Target, a TIR domain-containing protein from Pseudomonadota: MYRGFNVSNFHFPTAAEEYQKIGQLIFDADRTAIENKIDSFKDSKGHLVASKISAKWFPEVKADIFLSHSHQDERLVIQLAGWLKNKFGLTSFIDSTVWGYSETLLKMIDDQYCQDKKTGIYSYQKRNQTTSHVHMMLTIALAKMLDSCECVFFINTPKSITLNDNIGNSGFTMSPWIYSEIAMTGLIRKRTKDEHRGRRLVKAANESYTFDSVDVAYDVDLSHLSPLSADDLSGWSKSTNAKSAQALDKLYELN

Starting minibinder: SLTRRERAYVIIIAGIAAFDPNFREFYLKEFGVKNIKELLEMLKSGDKKKVAYFTKLFKEFFGLK

Co-folded model of the target and the binder:
């Protein structure tokens, strides 16, 4: 990651269907690549080989921009991915691509290792350990994508940042993976533009990250992210006809 | 300064601790810290000895060598 942006509420009132179509192709291609990788860890009888599922389960996916969002914003973010591709030739990785496999992976591991084959009764201890392994797998995949993308857009909507009263319980909230991604971007070494574009290596930049207090809600610290409003996105779109890397350079100049 | 591998462990541990309550509680108890914010500050410090210990605990929690 070179730059992270806290992207404010936005909409595509015109051409939303066209952007949806373009973004859906990107989203579906990434889902297919991940599904094919998961299938490669099955034996000849279709059983998942748990020892092979570790840090290598996620295929390499190339994207310019990582899109971090609430699950409920997926349609809007698919449209944003289509807009970025159409206007700038920028490719996006939509993080719900990874989180969409959480229940599939959990079910597969639970059925194979946690269920008593004679009674069908699940072990709570085995399930808890299995759940943490699935979370490790998903986190590794997201960390690889966050590290490899030049830009990260955190989509700041009422659904992604506003915390619910059930935050701080042992269960999941509506935005637990967004909190995880924000925490990781605060720790990832800042890479230069040249590192992302394959031109030269630059030594690690020192990052400073401070949390004041964590209450019972997910109180996210966005201080390491540059603000990016809907007006800023519109201004960027109008300011240039540049594509790919030159489009991103213009974004950095304006913001 | 941390190596790429040491930093990768710090990032992954932070990500899992932010998401998984069982993993988080294990680390909070082991370090005697009150909350996730204090744990993230320890991960952020870049202390190589602490990072080596975090990595050891990570391997113990997941049964890795």
């Amino acid at each position: 990651m070179y730059r992270g942006f806290n992207v404010s509420n936005f909409h595509f009132p015109t051409a939303a269907e066209e952007y949806q179509k373009i973004g859906q192709l990107i989203f579906d291609a990434d889902r297919t690549a991940i599904e094919n990788k998961i299938d490669s860890f099955k034996d000849s009888k279709g059983h998942l080989v748990a020892s092979k599922i570790s840090a290598k389960w996620f295929p390499e996916v190339k994207a310019d921009i990582f899109l971090s969002h609430s699950h409920q914003d997926e349609r809007l973010v698919i449209q944003l991915a289509g807009w970025l591709k159409n206007k700038f030739g920028l490719t996006s990785f939509i993080d719900s691509t990874v989180w969409g496999y959480s229940e599939t992976l959990l079910k597969m591991i639970d059925d194979q290792y946690c269920q008593d084959k004679k009674t069908g009764i699940y072990s709570y201890q085995k399930r808890n350990q299995t759940t943490s392994h699935v979370h490790m797998m998903l986190t590794i995949a997201l960390a690889k994508m966050l590290d490899s993308c030049e830009c990260v857009f955190f989509i700041n909507t009422p659904k992604s940042i506003t915390l619910n009263d059930n935050i701080g319980n042992s269960g999941f909230t509506m935005s637990p993976w967004i909190y995880s991604e924000i925490a990781m971007t605060g720790l990832i070494r800042k890479r230069t533009k040249d590192e992302h574009r394959g031109r030269r290596l630059v030594k690690a930049a020192n990052e400073s990250y401070t949390f004041d207090s964590v209450d019972v809600a997910y109180d996210v610290d966005l201080s390491h992210l540059s603000p990016l409003s809907a007006d800023d996105l519109s201004g960027w779109s109008k300011s240039t006809n540049a594509k790919s890397a030159q489009a991103l350079d213009k974004l950095y100049e304006l913001n | 300064s941390l190596t790429r591998r040491e930093r990768a462990y710090v990032i992954i541990i932070a990500g899992i601790a932010a998401f998984d309550p069982n993993f988080r509680e294990f680390y909070l108890k082991e370090f005697g810290v009150k909350n996730i914010k204090e744990l993230l500050e320890m991960l952020k410090s870049g202390d190589k000895k602490k990072v080596a210990y975090f990595t050891k605990l990570f391997k113990e929690f997941f049964g890795l060598k």

The site is mostly helical. One face runs from Ser132 through Met136 to Ile140, another from Pro176 to Leu187, and a loop around Phe211 borders them. The binder meets it with helices 1, 3 and 4. Residues numbered up to 65 are the binder's, and higher numbers are the target's. Every complex here is a model, so structures and binding outcomes are predicted rather than measured.

The first mutant combines R7Y, F19L and F61H. Arg7 lies against Arg189, Phe19 sits among Trp99, His135, Pro176 and Trp177, and Phe61 covers Ser132. Predicted binding is far weaker, with no reliable pose. Three contacts change together, so no single substitution can be blamed.

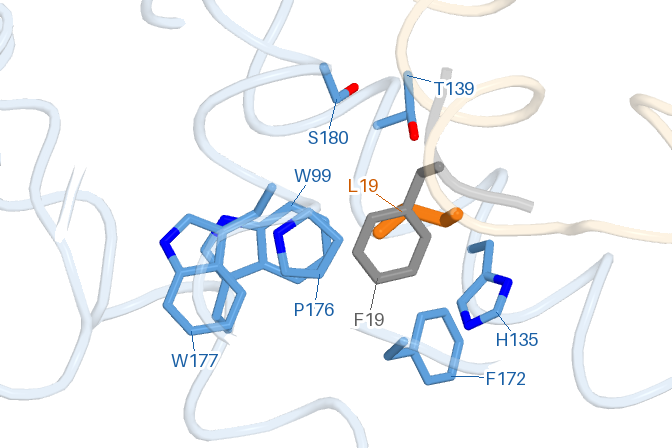
F19L is overlaid on the earlier pose near target Trp99, His135 and Trp177, with old side chains gray, new ones orange and target residues blue. Each close-up shows one of several predicted models, with close polar atoms joined by dashes; the text goes by what most predictions agree on, which may be fewer bonds.

Next come I11W, I12F and K44H. Ile11 packs against Met184, Leu187 and Ile188, and Ile12 against Thr139 and Ile140. Lys44 touches Leu187 and Tyr209, hydrogen bonding to the latter's backbone. The modelled interface deteriorates sharply, leaving placement uncertain. Two neighboring aromatic rings may be too bulky for helix 1 to seat.

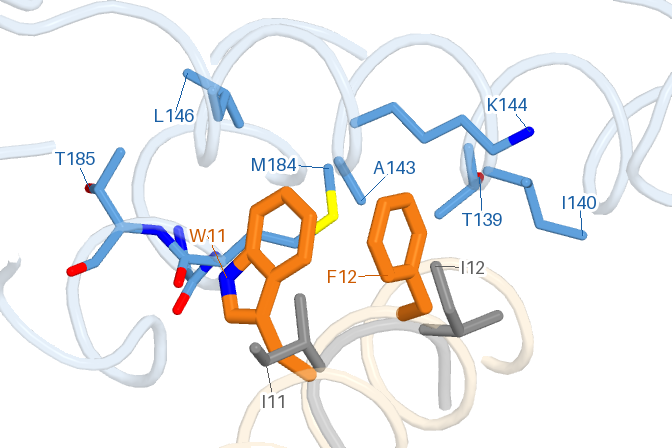
I11W and I12F are overlaid on the earlier pose near target Thr139, Ile140 and Met184.

D20L, E41N and K44R alter Asp20, which hydrogen bonds to Ser132 and His135, Glu41, which grazes Thr210 and Phe211, and Lys44 beside Tyr209. This mutant ranks much worse and has no dependable pose. Leucine's side chain cannot make aspartate's hydrogen bonds, one plausible cost.

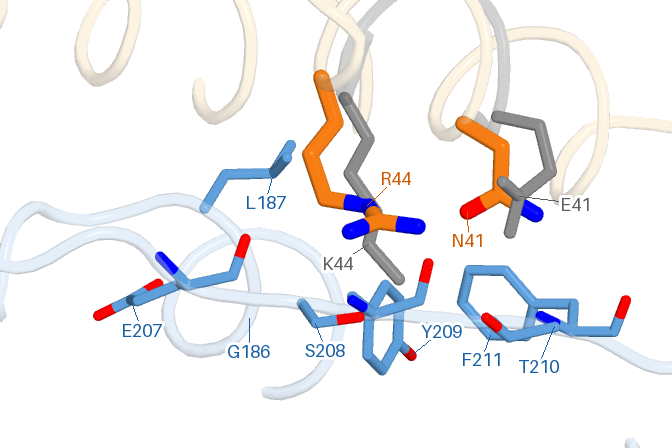
K44R and E41N are overlaid on the earlier pose near target Leu187, Tyr209 and Phe211.

F19K and F62L replace the ring beside Trp177 and the one covering Ser132, His133 and Met136. The predicted effect is strongly negative, and the docking is unresolved. Burying a charge among the target's rings is probably costly, though F62L may contribute.

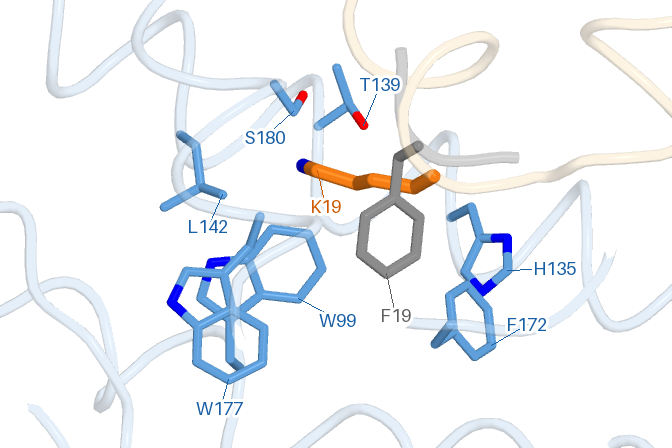
F19K is overlaid on the earlier pose near target Trp99, His135 and Trp177.

Another mutant carries I12V, P21Q and F61L. Ile12 contacts Thr139 and Ile140, Pro21 in helix 2 has no consistent partner, and Phe61 rests on Ser132. The modelled interaction gets much weaker, without a trustworthy pose. Smaller side chains could loosen packing, or losing proline could reshape the start of helix 2.

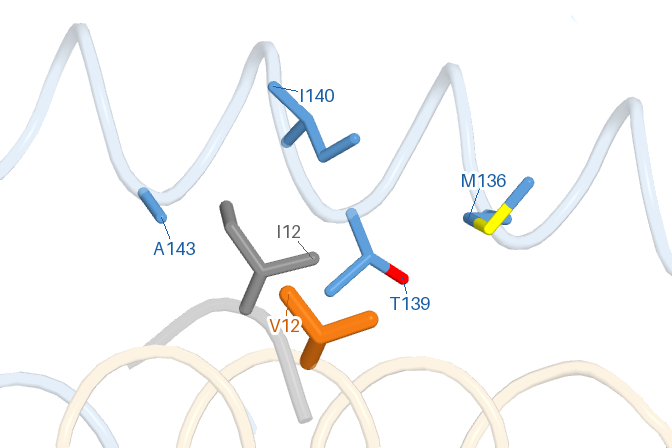
I12V is shown with target Met136, Thr139 and Ile140.

G15N and K44S change Gly15, whose backbone hydrogen bonds to Ser180, and Lys44, which reaches Leu187 and Tyr209. Predicted binding is much weaker, and no clear pose emerges. A side chain at 15 may obstruct the helix's close approach, while serine probably falls short of lysine's partners.

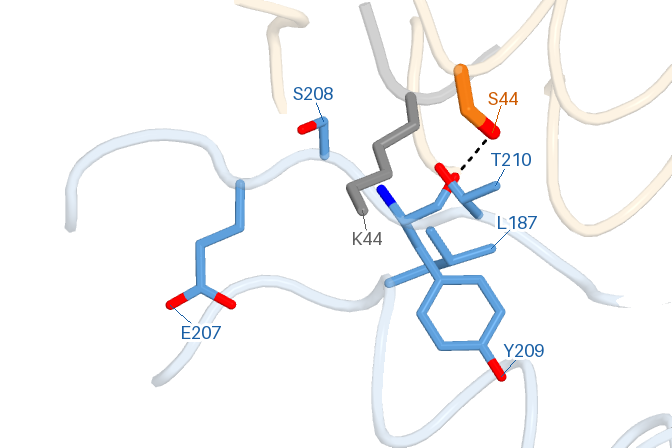
K44S is shown with target Leu187 and Tyr209.

G15A, K44R and F62M revisit the residues facing Ser180, Tyr209 and His133, respectively. The mutant ranks far worse, again without a settled position. Even a methyl group may crowd Ser180, although the accompanying substitutions prevent a firm conclusion.

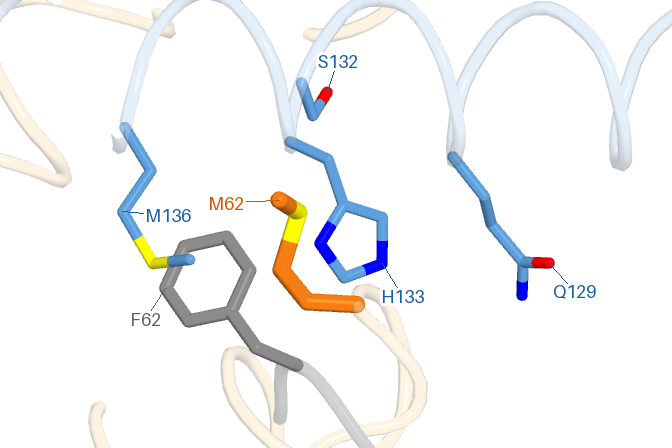
F62M is shown with target Ser132, His133 and Met136.

With P21L, I36Y and F62Y, the residues replaced are the unengaged Pro21, Ile36 in helix 3, which brushes Tyr179 and Val214, and Phe62 over His133 and Met136. The modelled interface deteriorates badly and cannot be placed reliably. Added bulk could disturb either docking or the binder's fold.

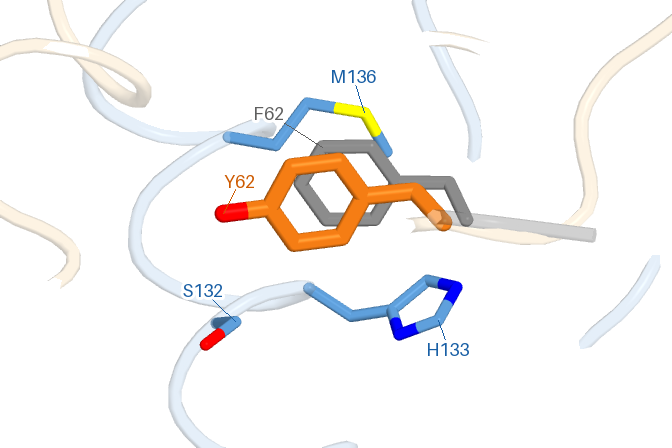
F62Y is overlaid on the earlier pose near target Ser132, His133 and Met136.

R4W, R7Q and L40V remove Arg4, close to the like-charged Arg191, Arg7 against Arg189, and Leu40 against Phe211. The predicted effect is heavily negative, with an uncertain pose. Any relief of charge repulsion is apparently outweighed, perhaps by lost packing. The starting design remains the running best.

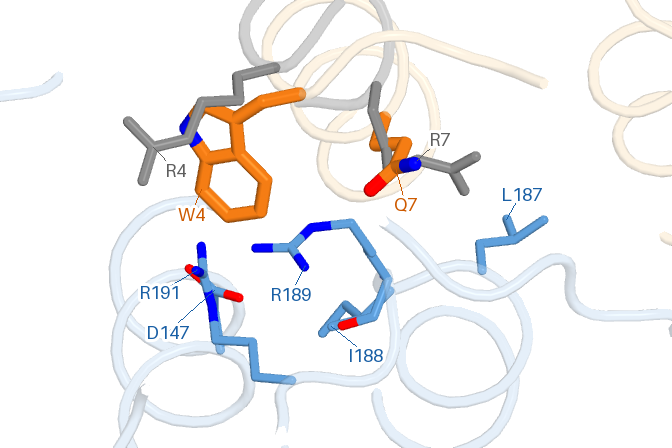
R7Q and R4W are overlaid on the earlier pose near target Arg189 and Arg191.

I11V and I16T trim two helix 1 residues: Ile11, against Met184, Leu187 and Ile188, and Ile16, against Met136 and Thr139. Predicted binding is stronger, and this becomes the running best. The pose shifts. Val11 keeps the same partners, while Thr16 packs against Thr210 and hydrogen bonds to its backbone, with a further backbone-to-backbone bond to Phe211. Leu40 gains Ala183, and Ile12 loses Thr139. Smaller side chains and a new hydroxyl may let the helix settle against the loop, but neither substitution is tested alone.

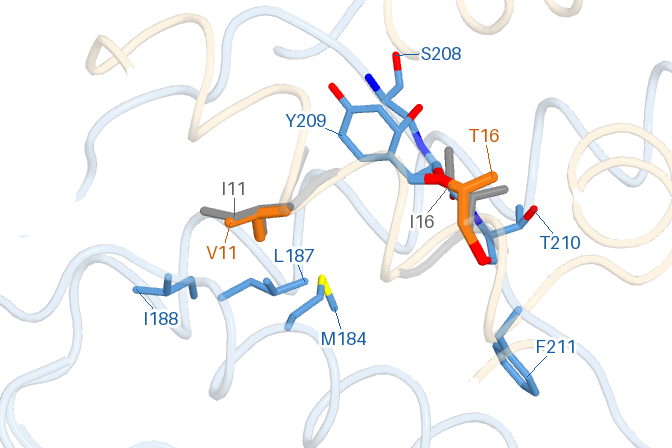
I11V and I16T are shown with target Met184, Leu187, Thr210 and Phe211.

On that background come V10I, F58I and K65R. Val10 touches Leu187, Phe58 in helix 4 lies between Met136 and the Glu207 to Tyr209 stretch, and terminal Lys65 has no regular contact. The modelled interaction gets far weaker, leaving no credible pose. Isoleucine may fail to span the surface that the Phe58 ring covers.

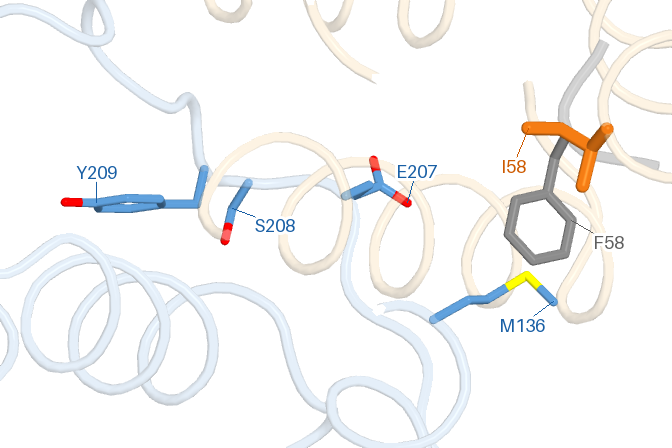
F58I is shown with target Met136, Glu207, Ser208 and Tyr209.

D20N, I36V and F62L follow. Asp20 still hydrogen bonds to Ser132 and His135 and now touches Thr210 and Phe211. Ile36 meets Tyr179, and Phe62 retains its partners. This mutant ranks much worse, its docking undetermined. The lost charge may matter, as may the two smaller hydrophobic side chains.

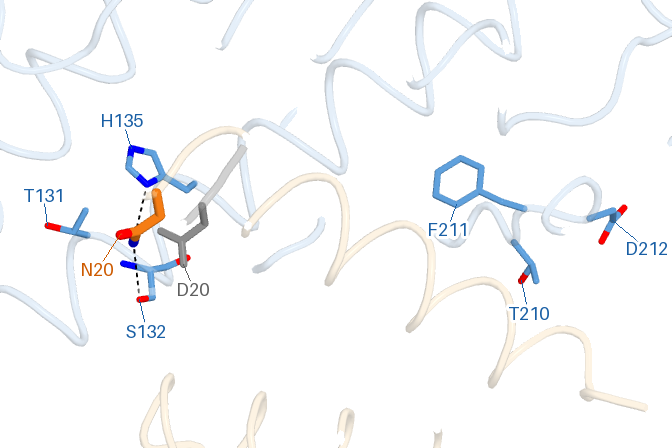
D20N is shown with target Ser132, His135 and Phe211.

L43H and F58S put polar residues in place of Leu43, which only skims Leu187, and Phe58, between Met136 and the loop. Predicted binding is weaker. In a shifted pose, His43 has no lasting contact and Ser58 touches only Phe211. Thr16 gains Met136, but Leu40 loses Ala183. Losing the broad ring is again a plausible cause.

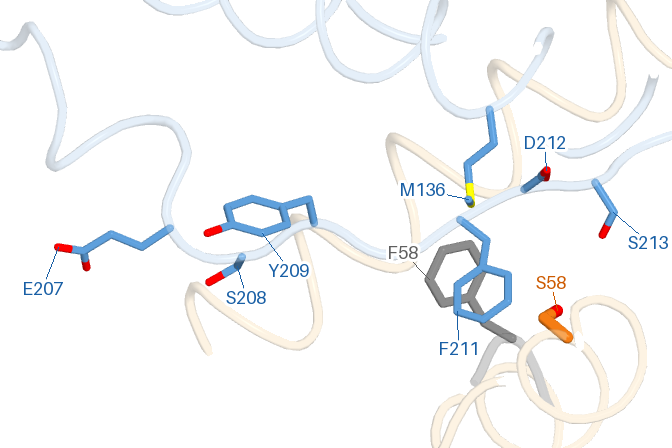
F58S is shown with target Met136, Tyr209 and Phe211.

Y9W and D20E enlarge Tyr9, in marginal contact with Glu207, and Asp20, bonded to Ser132 and His135. The modelled interface deteriorates greatly, with no secure pose. Glutamate keeps the charge but may overshoot its partners, and tryptophan could crowd the loop.

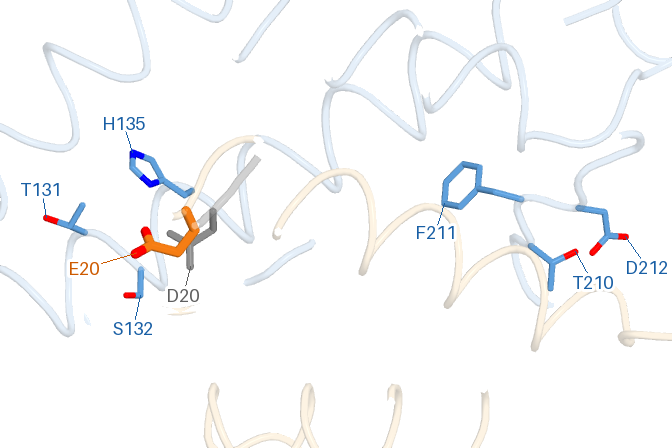
D20E is shown with target Ser132, His135 and Phe211.

F19I, K37N and T55I come next. Phe19 now packs against Trp99, His135 and Phe211, with a backbone-to-backbone hydrogen bond to Asp212. Lys37 and Thr55 have no stable partners. The predicted effect is positive, and all three are kept. Ile19 nestles among His135, Pro176, Trp177 and Ser180, Asn37 hydrogen bonds to Tyr179, and Thr16 picks up Met136. Ile55 stays clear of the target. A compact branched side chain may suit this pocket, and the new hydrogen bond may help, but the credit cannot be divided. The earlier F19L mutant had different companions and another background, so it does not show that isoleucine beats leucine.

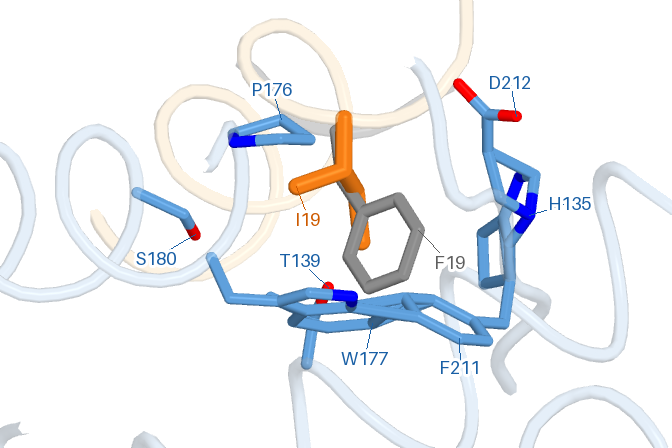
F19I is shown with target His135, Pro176, Trp177 and Ser180.

The best design overall carries I11V, I16T, F19I, K37N and T55I. It ranks far better than the start and has a confidently modelled interface: SLTRRERAYVVIIAGTAAIDPNFREFYLKEFGVKNINELLEMLKSGDKKKVAYFIKLFKEFFGLK

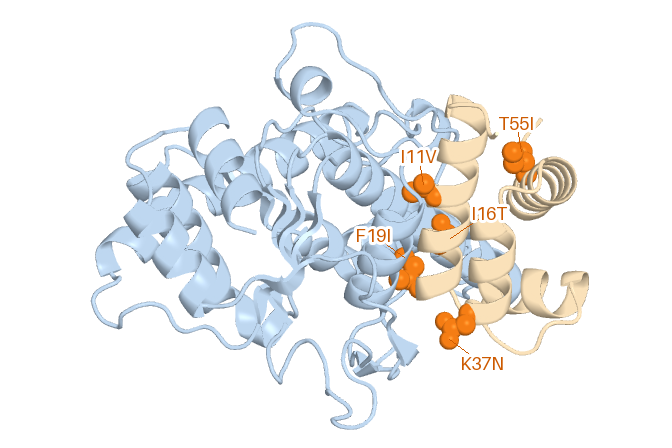
The final complex shows the target in pale blue and the binder in pale orange, with side chains that differ from the start as orange spheres.

The predictions favor a compact, largely hydrophobic face on helix 1: Val11 against Met184, Leu187 and Ile188, Ile12 against Thr139 and Ile140, Thr16 against Met136, and Ile19 beside Pro176 and Trp177. Gly15 leaves room for a backbone hydrogen bond to Ser180. The favored polar anchors are Asp20, a short carboxylate for Ser132 and His135, and Asn37, an amide for Tyr179. Helix 3 adds aliphatic packing, with Ile36 and Leu40 on Tyr179 and the Lys44 chain on Leu187. Helix 4 lays the rings of Phe58, Phe61 and Phe62 across Ser132, His133 and Met136.

The models argue against large aromatics at 11 and 12, any side chain at 15, a positive charge at 19, and replacing Asp20, Lys44 or those three phenylalanines. Every mutant carries several substitutions, so these preferences remain inferences from combinations.